An arginine on a helix of the target, a GntR family transcriptional regulator from Thermotogota, touches both helices of the starting design, a 66-residue minibinder. Every structure and binding effect described here is computed, not measured.

Target: MLQPVEKHSGVPAYVQIIHMIKKEILMGNMTESSRLPPVRELAAIFEVNINTVLKALDKMSQEEIVQSEQGVGYFIRKTQDVNREAMPVLGEAIRKLKQYGIGLEMTKLLLDELWRTDP

Starting binder: SLEFLSEEELFNAIEFQAAKDFQRIRRRERGVSEDDEDYDDDDGMSNEENMREFNEYLERVLRRYQ

In silico complex, binder last:
Amino acid sequence: MLQPVEKHSGVPAYVQIIHMIKKEILMGNMTESSRLPPVRELAAIFEVNINTVLKALDKMSQEEIVQSEQGVGYFIRKTQDVNREAMPVLGEAIRKLKQYGIGLEMTKLLLDELWRTDP
Amino acid sequence: SLEFLSEEELFNAIEFQAAKDFQRIRRRERGVSEDDEDYDDDDGMSNEENMREFNEYLERVLRRYQ
């Protein structure tokens, strides 16, 4: 869900915008060829200056996450690298961890450890 | 393609280009590089002021390139 950036988070606003859009793509809420809202609408949604929106769009275009089509707007590119089957696996694991009373911070620590040491 | 754009799509395309030009003009006026304009705590311009100035610029663009 797109929402205003956190003004005092220590993360630059344009980075927050990029993260939110990437999340919507991973969750399946934005798909290939979906058109992003116009620049003024994005600025209003995120509560940022026009310049910040343009920087986020430019960075995402450089990463080939979005593409400008002849000035009509930015569209989501086909993301063949996204493995949609991984999201249900992660969701089920989190559900089970919550059942055992394991919170977010402990989950992060466990993920760090397991990812580095190879399951 | 540009075969048939809705009025909204055409306006959005003009708006997008105007936003890029607006950013370029402001940076040139300030003598700043491309990558340090998105942090403007000392600029004194709120998001509302930024939007108002952009809307005024956009209106001039629309009148000039009808």

That arginine, R40, forms a salt bridge with binder E15, hydrogen-bonds to binder N55 and rests against binder F11, M51 and F54. Mutations always refer to the binder, and each trial is made from and compared with the incumbent, the best design so far.

Q: Binder Q23 lies against target L54, while D35 has no lasting contact. What do Q23R and D35E do?

A: They are predicted to be harmless, and the incumbent stays. The arginine keeps target L54, reaches N51 and forms a salt bridge with D58. Water may compete too well for that bridge to add much.

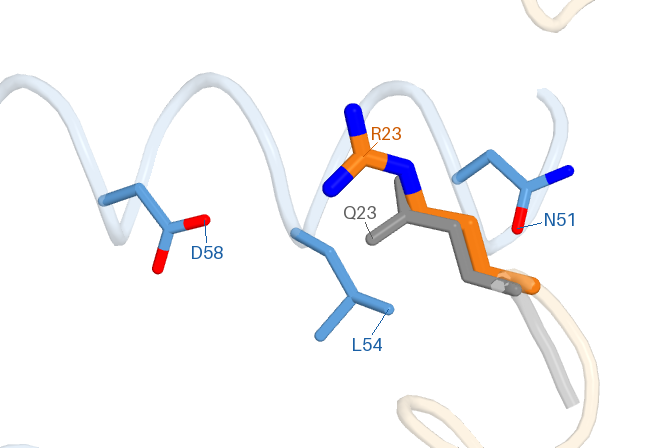
Q23R beside target N51, L54 and D58, with the old side chain gray, the new one orange and target residues blue. The close-ups each come from a single predicted structure, whose polar contacts are dashed; the text follows the consensus of the predictions, so the two can differ.

Q: Binder E15 pairs with target R40 and hydrogen-bonds to the V39 backbone, while binder F16 touches target V39 and Y74. How do E15M and F16Y fare?

A: The predicted loss is large. The variant cannot be placed reliably, but methionine can make neither of the glutamate's polar bonds, a plausible cause.

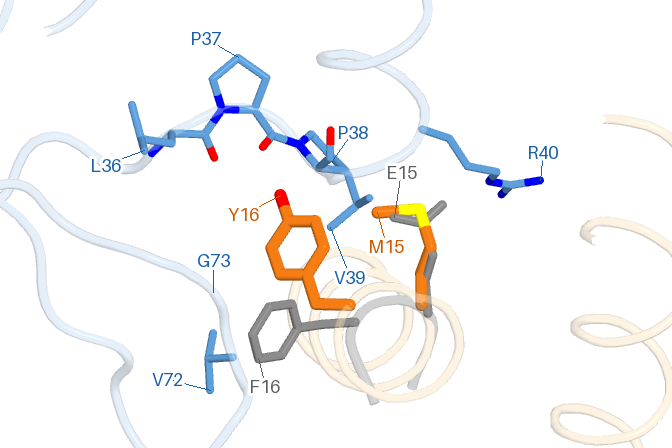
E15M and F16Y overlaid on the incumbent's pose, near target V39, R40 and V72.

Q: Binder E9 grazes target V72. What if E9M accompanies F16A, which removes the ring lying against target V39 and Y74?

A: Predicted affinity decreases sharply, and no dependable pose emerges. Alanine may leave the hydrophobic patch unfilled, though the mutations are not separated.

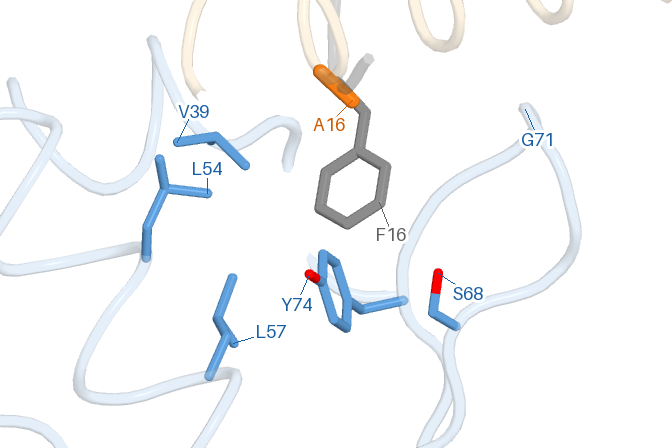
F16A among target V39, L54 and Y74.

Q: Binder A19 touches target L54, binder N47 hydrogen-bonds to the target backbone at E47 and N49, and binder L58 skims target R40. What of A19V, N47K and L58N?

A: They are strongly disfavored by the calculation. With the pose uncertain, crowding by valine, lost backbone bonds and a less stable second helix are all possible.

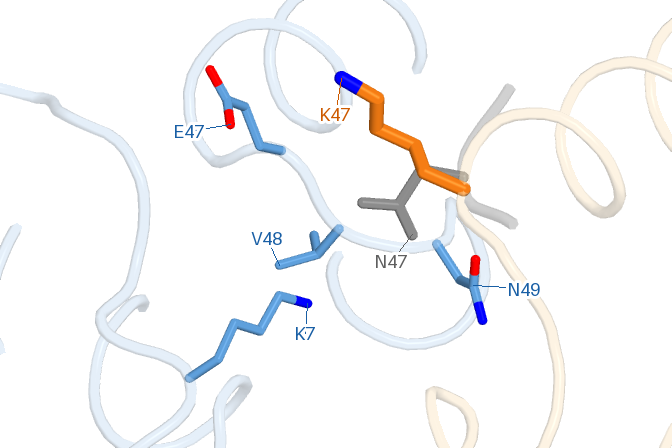
N47K near target K7, E47, V48 and N49.

Q: Binder L2 brushes target Q70, binder E15 pairs with target R40, and binder D35 lies free. What follows from L2M, E15Y and D35E?

A: A large predicted loss follows, without a trustworthy pose. Both trials replacing E15 fare badly, suggesting that its charge matters, although neither changes it alone.

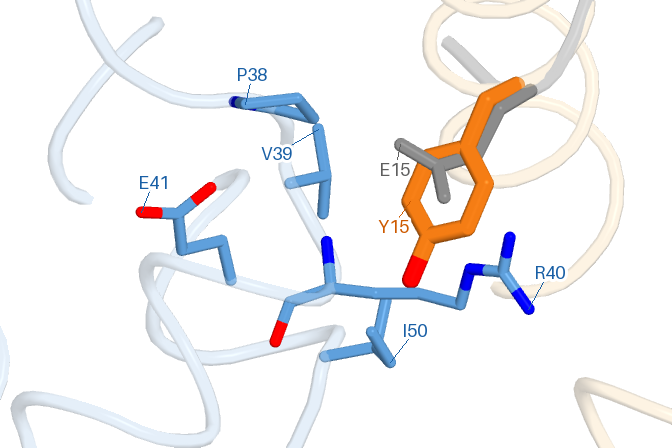
E15Y overlaid on the incumbent's pose, near target P38, V39 and R40.

Q: Binder F16 meets target V39 and Y74, and binder L58 only just reaches target R40. How do F16Y and L58F compare?

A: Predicted affinity is about unchanged, so neither is kept. The tyrosine adds target L54, and the phenylalanine settles against R40. This tolerance points toward E15M as the problem in the earlier pairing.

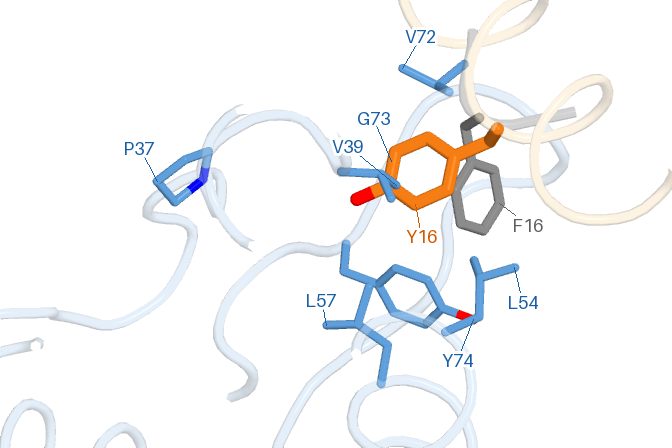
F16Y among target V39, L54 and Y74.

Q: Binder L5 rests on target V72, while binder E9 and L58 lightly touch target V72 and R40, respectively. What do L5I, E9P and L58V do?

A: They are predicted to be harmful. No reliable contacts are available to explain why, but proline and valine may suit their helices less well.

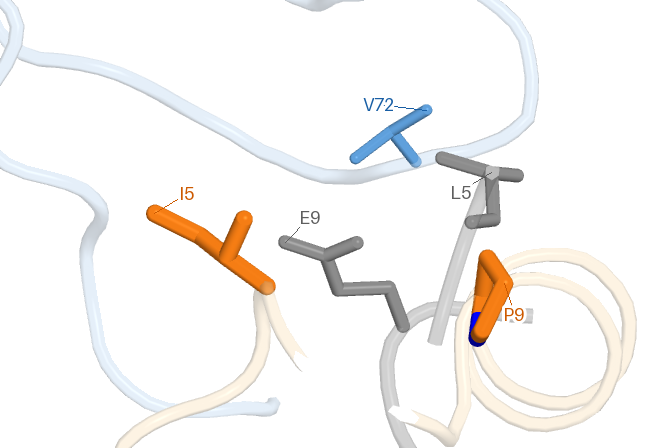
L5I and E9P beside target V72.

Q: Binder S1 and R26 graze target Q70 and N51, and binder N47 bonds to the target backbone. What comes of S1K, R26Q and N47E?

A: The calculation is indifferent, and the incumbent stands. Binder Q26 hydrogen-bonds to target N51, while the new glutamate trades the backbone bonds for a salt bridge with target K7. These changes may cancel.

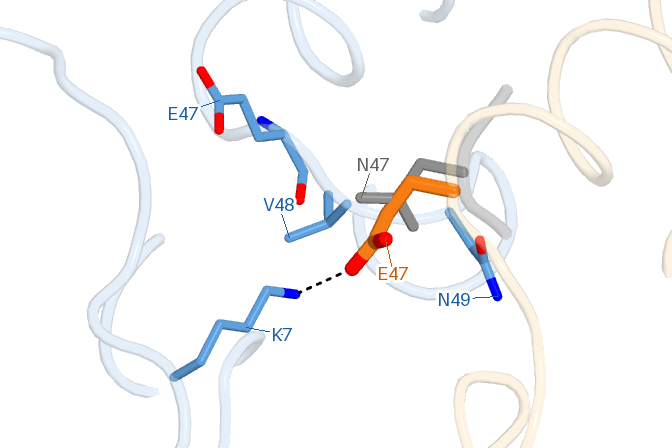
Binder mutation N47E near target K7, E47, V48 and N49.

Q: Binder F16 sits against target V39 and Y74, while D42, in the binder's long loop, has no stable partner. What about F16L and D42E?

A: The predicted gain is large, and both enter the incumbent. The leucine keeps target Y74. The glutamate forms a salt bridge with target K7, lies against V48 and hydrogen-bonds to T52 and the N49 backbone. Its extra carbon plausibly supplies the reach, though either mutation could contribute.

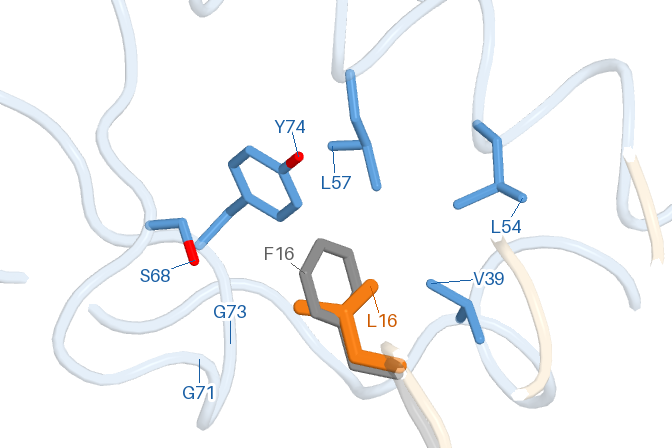
F16L among target V39, G71, G73 and Y74.

Q: Binder A13 touches target V72, binder Q23 meets target N51 and L54, and binder G44 has no steady partner. How do A13L, Q23R and G44L fare?

A: Predicted affinity decreases greatly, and the pose is unresolved. Since Q23R was tolerated before, suspicion falls on bulk at position 13 or lost loop flexibility at 44.

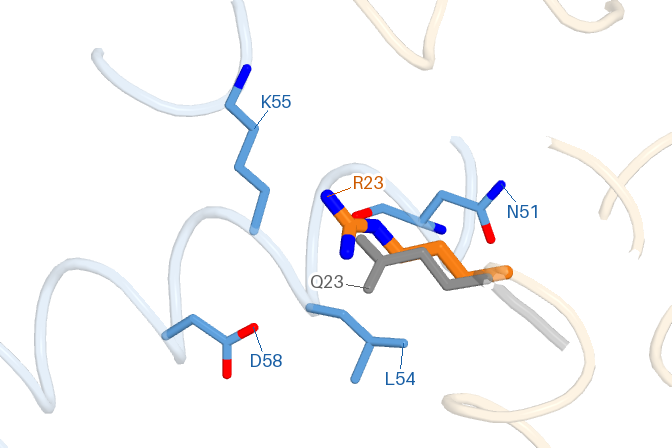
Q23R near target N51, L54, K55 and D58.

Q: Binder A13 touches target V72, and binder D36 is unengaged. Binder E37 pairs with target K59 and bonds through its backbone to target K55. What do A13D, D36F and E37I do?

A: They are predicted to be very harmful. The new aspartate meets target Q70 and G71 instead of V72, which also loses binder L5 and E9. The isoleucine keeps neither lysine contact. Either disruption could account for the result.

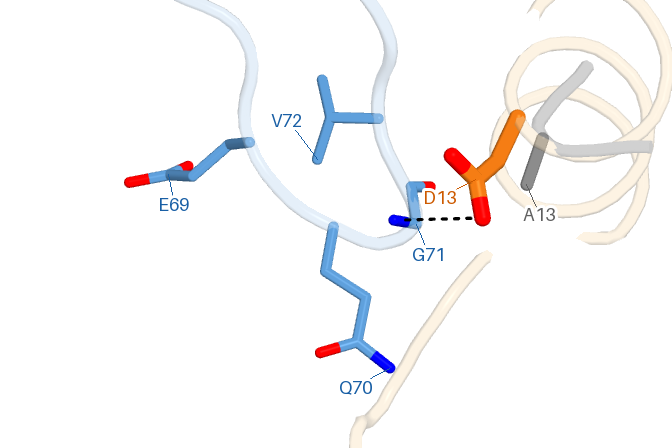
A13D beside target Q70, G71 and V72.

Q: Binder Q23 hydrogen-bonds to the backbone of target N51, and binder N47 now bonds to target K7 and N49. What follows from Q23R and N47S?

A: The pair is predicted to be harmless but is not adopted. The arginine exchanges its backbone bond for a bridge to target D58. The serine still touches target E47 and V48, suggesting that the asparagine's hydrogen bonds are dispensable.

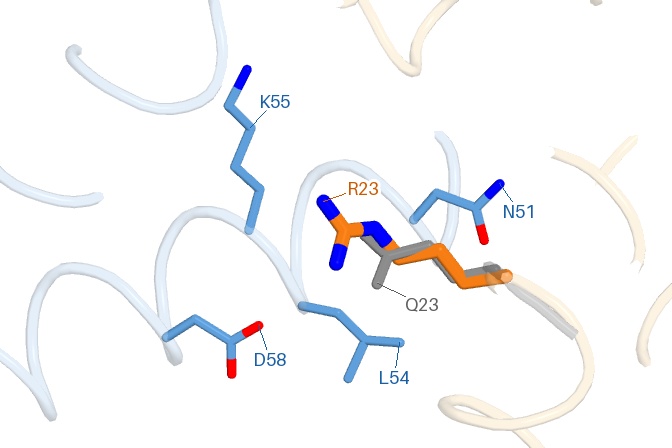
Q23R beside target N51, L54 and D58.

Q: Binder N12 hovers near target P38 and V72, binder E37 pairs with target K59, and binder N47 bonds to target K7 and N49. What of N12L, E37W and N47S?

A: They are favored by the calculation, and all are carried forward. The leucine nestles against target P38 and V72. The tryptophan gives up the salt bridge but retains the backbone bond to target K55 and lies across K55, D58 and K59. The serine behaves as before, so added nonpolar burial at 12 or 37 is the likelier reason.

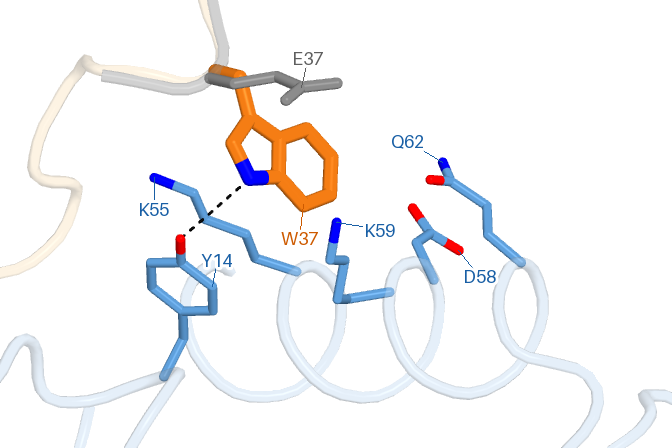
E37W beside target K55, D58 and K59.

Q: Binder F4 has no persistent contact, binder Q23 meets target N51 and L54, and binder M45 skims target N49. What do F4G, Q23M and M45Q change?

A: There is no clear predicted gain or loss, and none is kept. The new methionine covers target N51 and L54 without the hydrogen bond, so packing may suffice there.

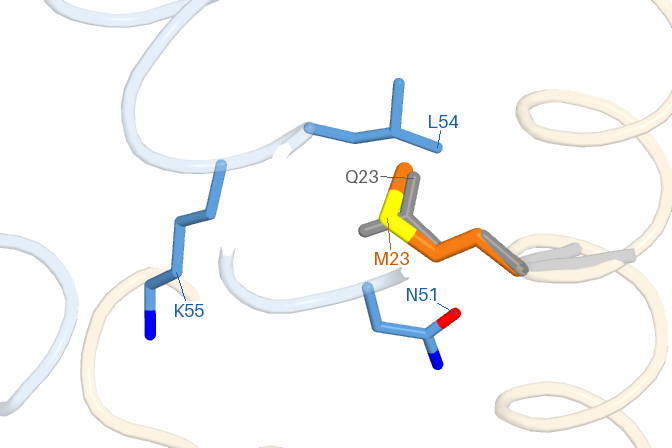
Q23M near target N51, L54 and K55.

Q: Binder L12 touches target P38 and V72, binder L16 meets target G71 and Y74, and binder Q23 bonds to target N51. How do L12N, L16F and Q23R fare?

A: They bring a large predicted loss. The asparagine loses target V72, although the phenylalanine reaches V39, L54 and Y74 and the arginine bridges to D58. Given the neutral trials containing Q23R, one or both leucines probably matter. Touching more residues need not mean fitting better.

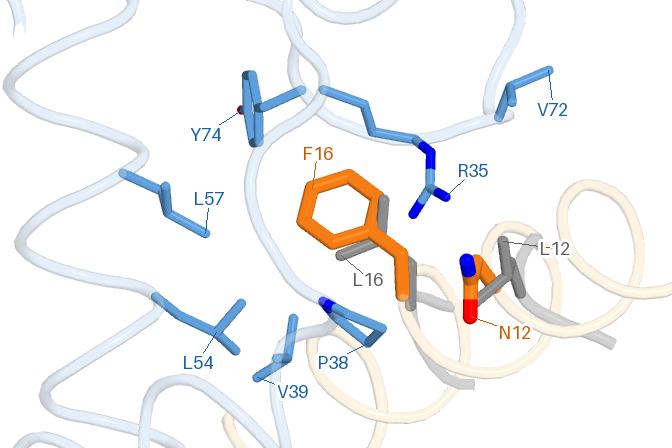
L12N and L16F among target P38, V39, V72 and Y74.

Q: Binder Q23 meets target N51 and L54, while binder R26 and M45 graze target N51 and N49. What comes of Q23M, R26Q and M45Q?

A: Predicted affinity increases, and this becomes the incumbent. Binder M23 lies against target N51 and L54, binder Q26 hydrogen-bonds to target N51, and binder Q45 stays peripheral. Q23M and M45Q were neutral alongside F4G, so the difference lies in adding R26Q or retaining F4. The new bond may help, though R26Q also appeared in an earlier neutral trial.

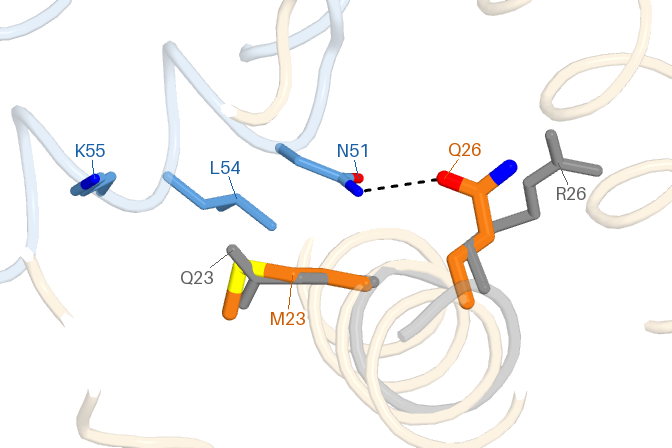
Q23M and R26Q beside target N51, L54 and K55.

Q: Binder A19 and K20 both rest on target L54. What do A19V and K20R do?

A: The calculation strongly disfavors them. The valine adds target V39 and I50, and the arginine hydrogen-bonds to target S68 and Y74, while binder E15 loses target V39. The contacts do not readily explain so large a drop. Both trials containing A19V fare badly, hinting that its branched side chain crowds the interface.

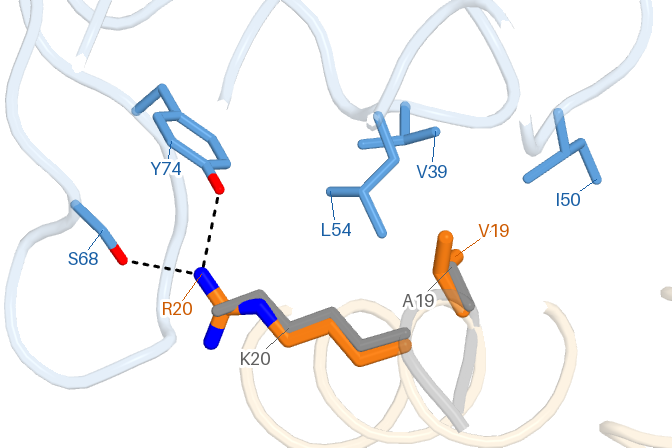
A19V and K20R among target V39, I50, L54, S68 and Y74.

Q: Binder E42 bonds to target K7, N49 and T52, binder N50 bonds to the backbone of target I50, and binder M51 touches target R40. What about E42D, N50D and M51L?

A: Predicted affinity decreases. Positions 50 and 51 keep their contacts, but binder D42 loses the bond to target T52 while still bridging to K7. Shorter reach is a likely cause, though the other mutations may share the cost.

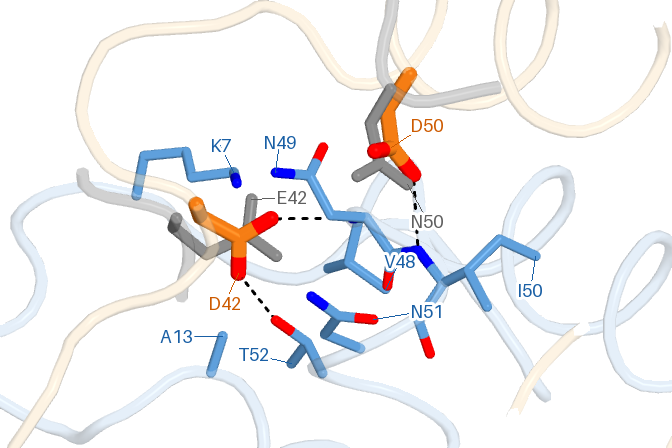
E42D and N50D near target K7, N49, I50 and T52.

The best design overall carries N12L, F16L, Q23M, R26Q, E37W, D42E, M45Q and N47S. It shows a large predicted gain over the start, and its interface is modelled with confidence.

Final binder: SLEFLSEEELFLAIELQAAKDFMRIQRRERGVSEDDWDYDDEDGQSSEENMREFNEYLERVLRRYQ

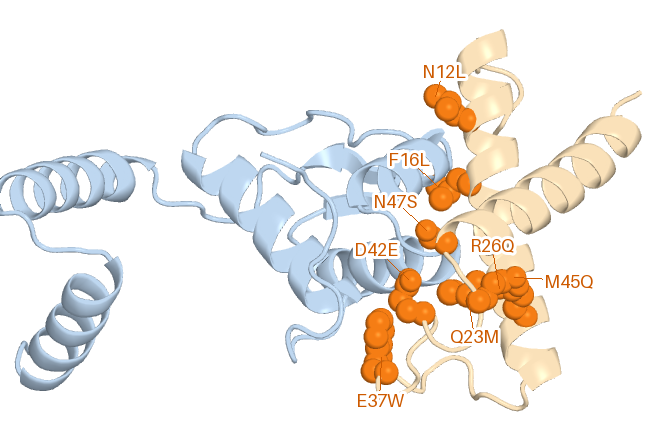
The final complex, with the target pale blue, the binder pale orange and side chains that differ from the start as orange spheres.

The predictions favor a glutamate at binder position 15 against target R40, supported by binder M51, F54 and N55. Along the first helix they favor leucines at 12 and 16, facing target P38, V72 and Y74, and alanines at 13 and 19, against target V72 and L54. Position 23 accepts several long side chains, and a glutamine at 26 can bond to target N51. In the binder's loop, they favor a tryptophan at 37 across target K55, D58 and K59, and a glutamate at 42 long enough to reach both target K7 and T52.

Because the mutations come in groups, these preferences are inferences. The predictions argue against replacing binder E15, enlarging A13 or A19, cutting position 16 down to alanine or shortening E42, and they show no clear reward for a salt bridge to target D58.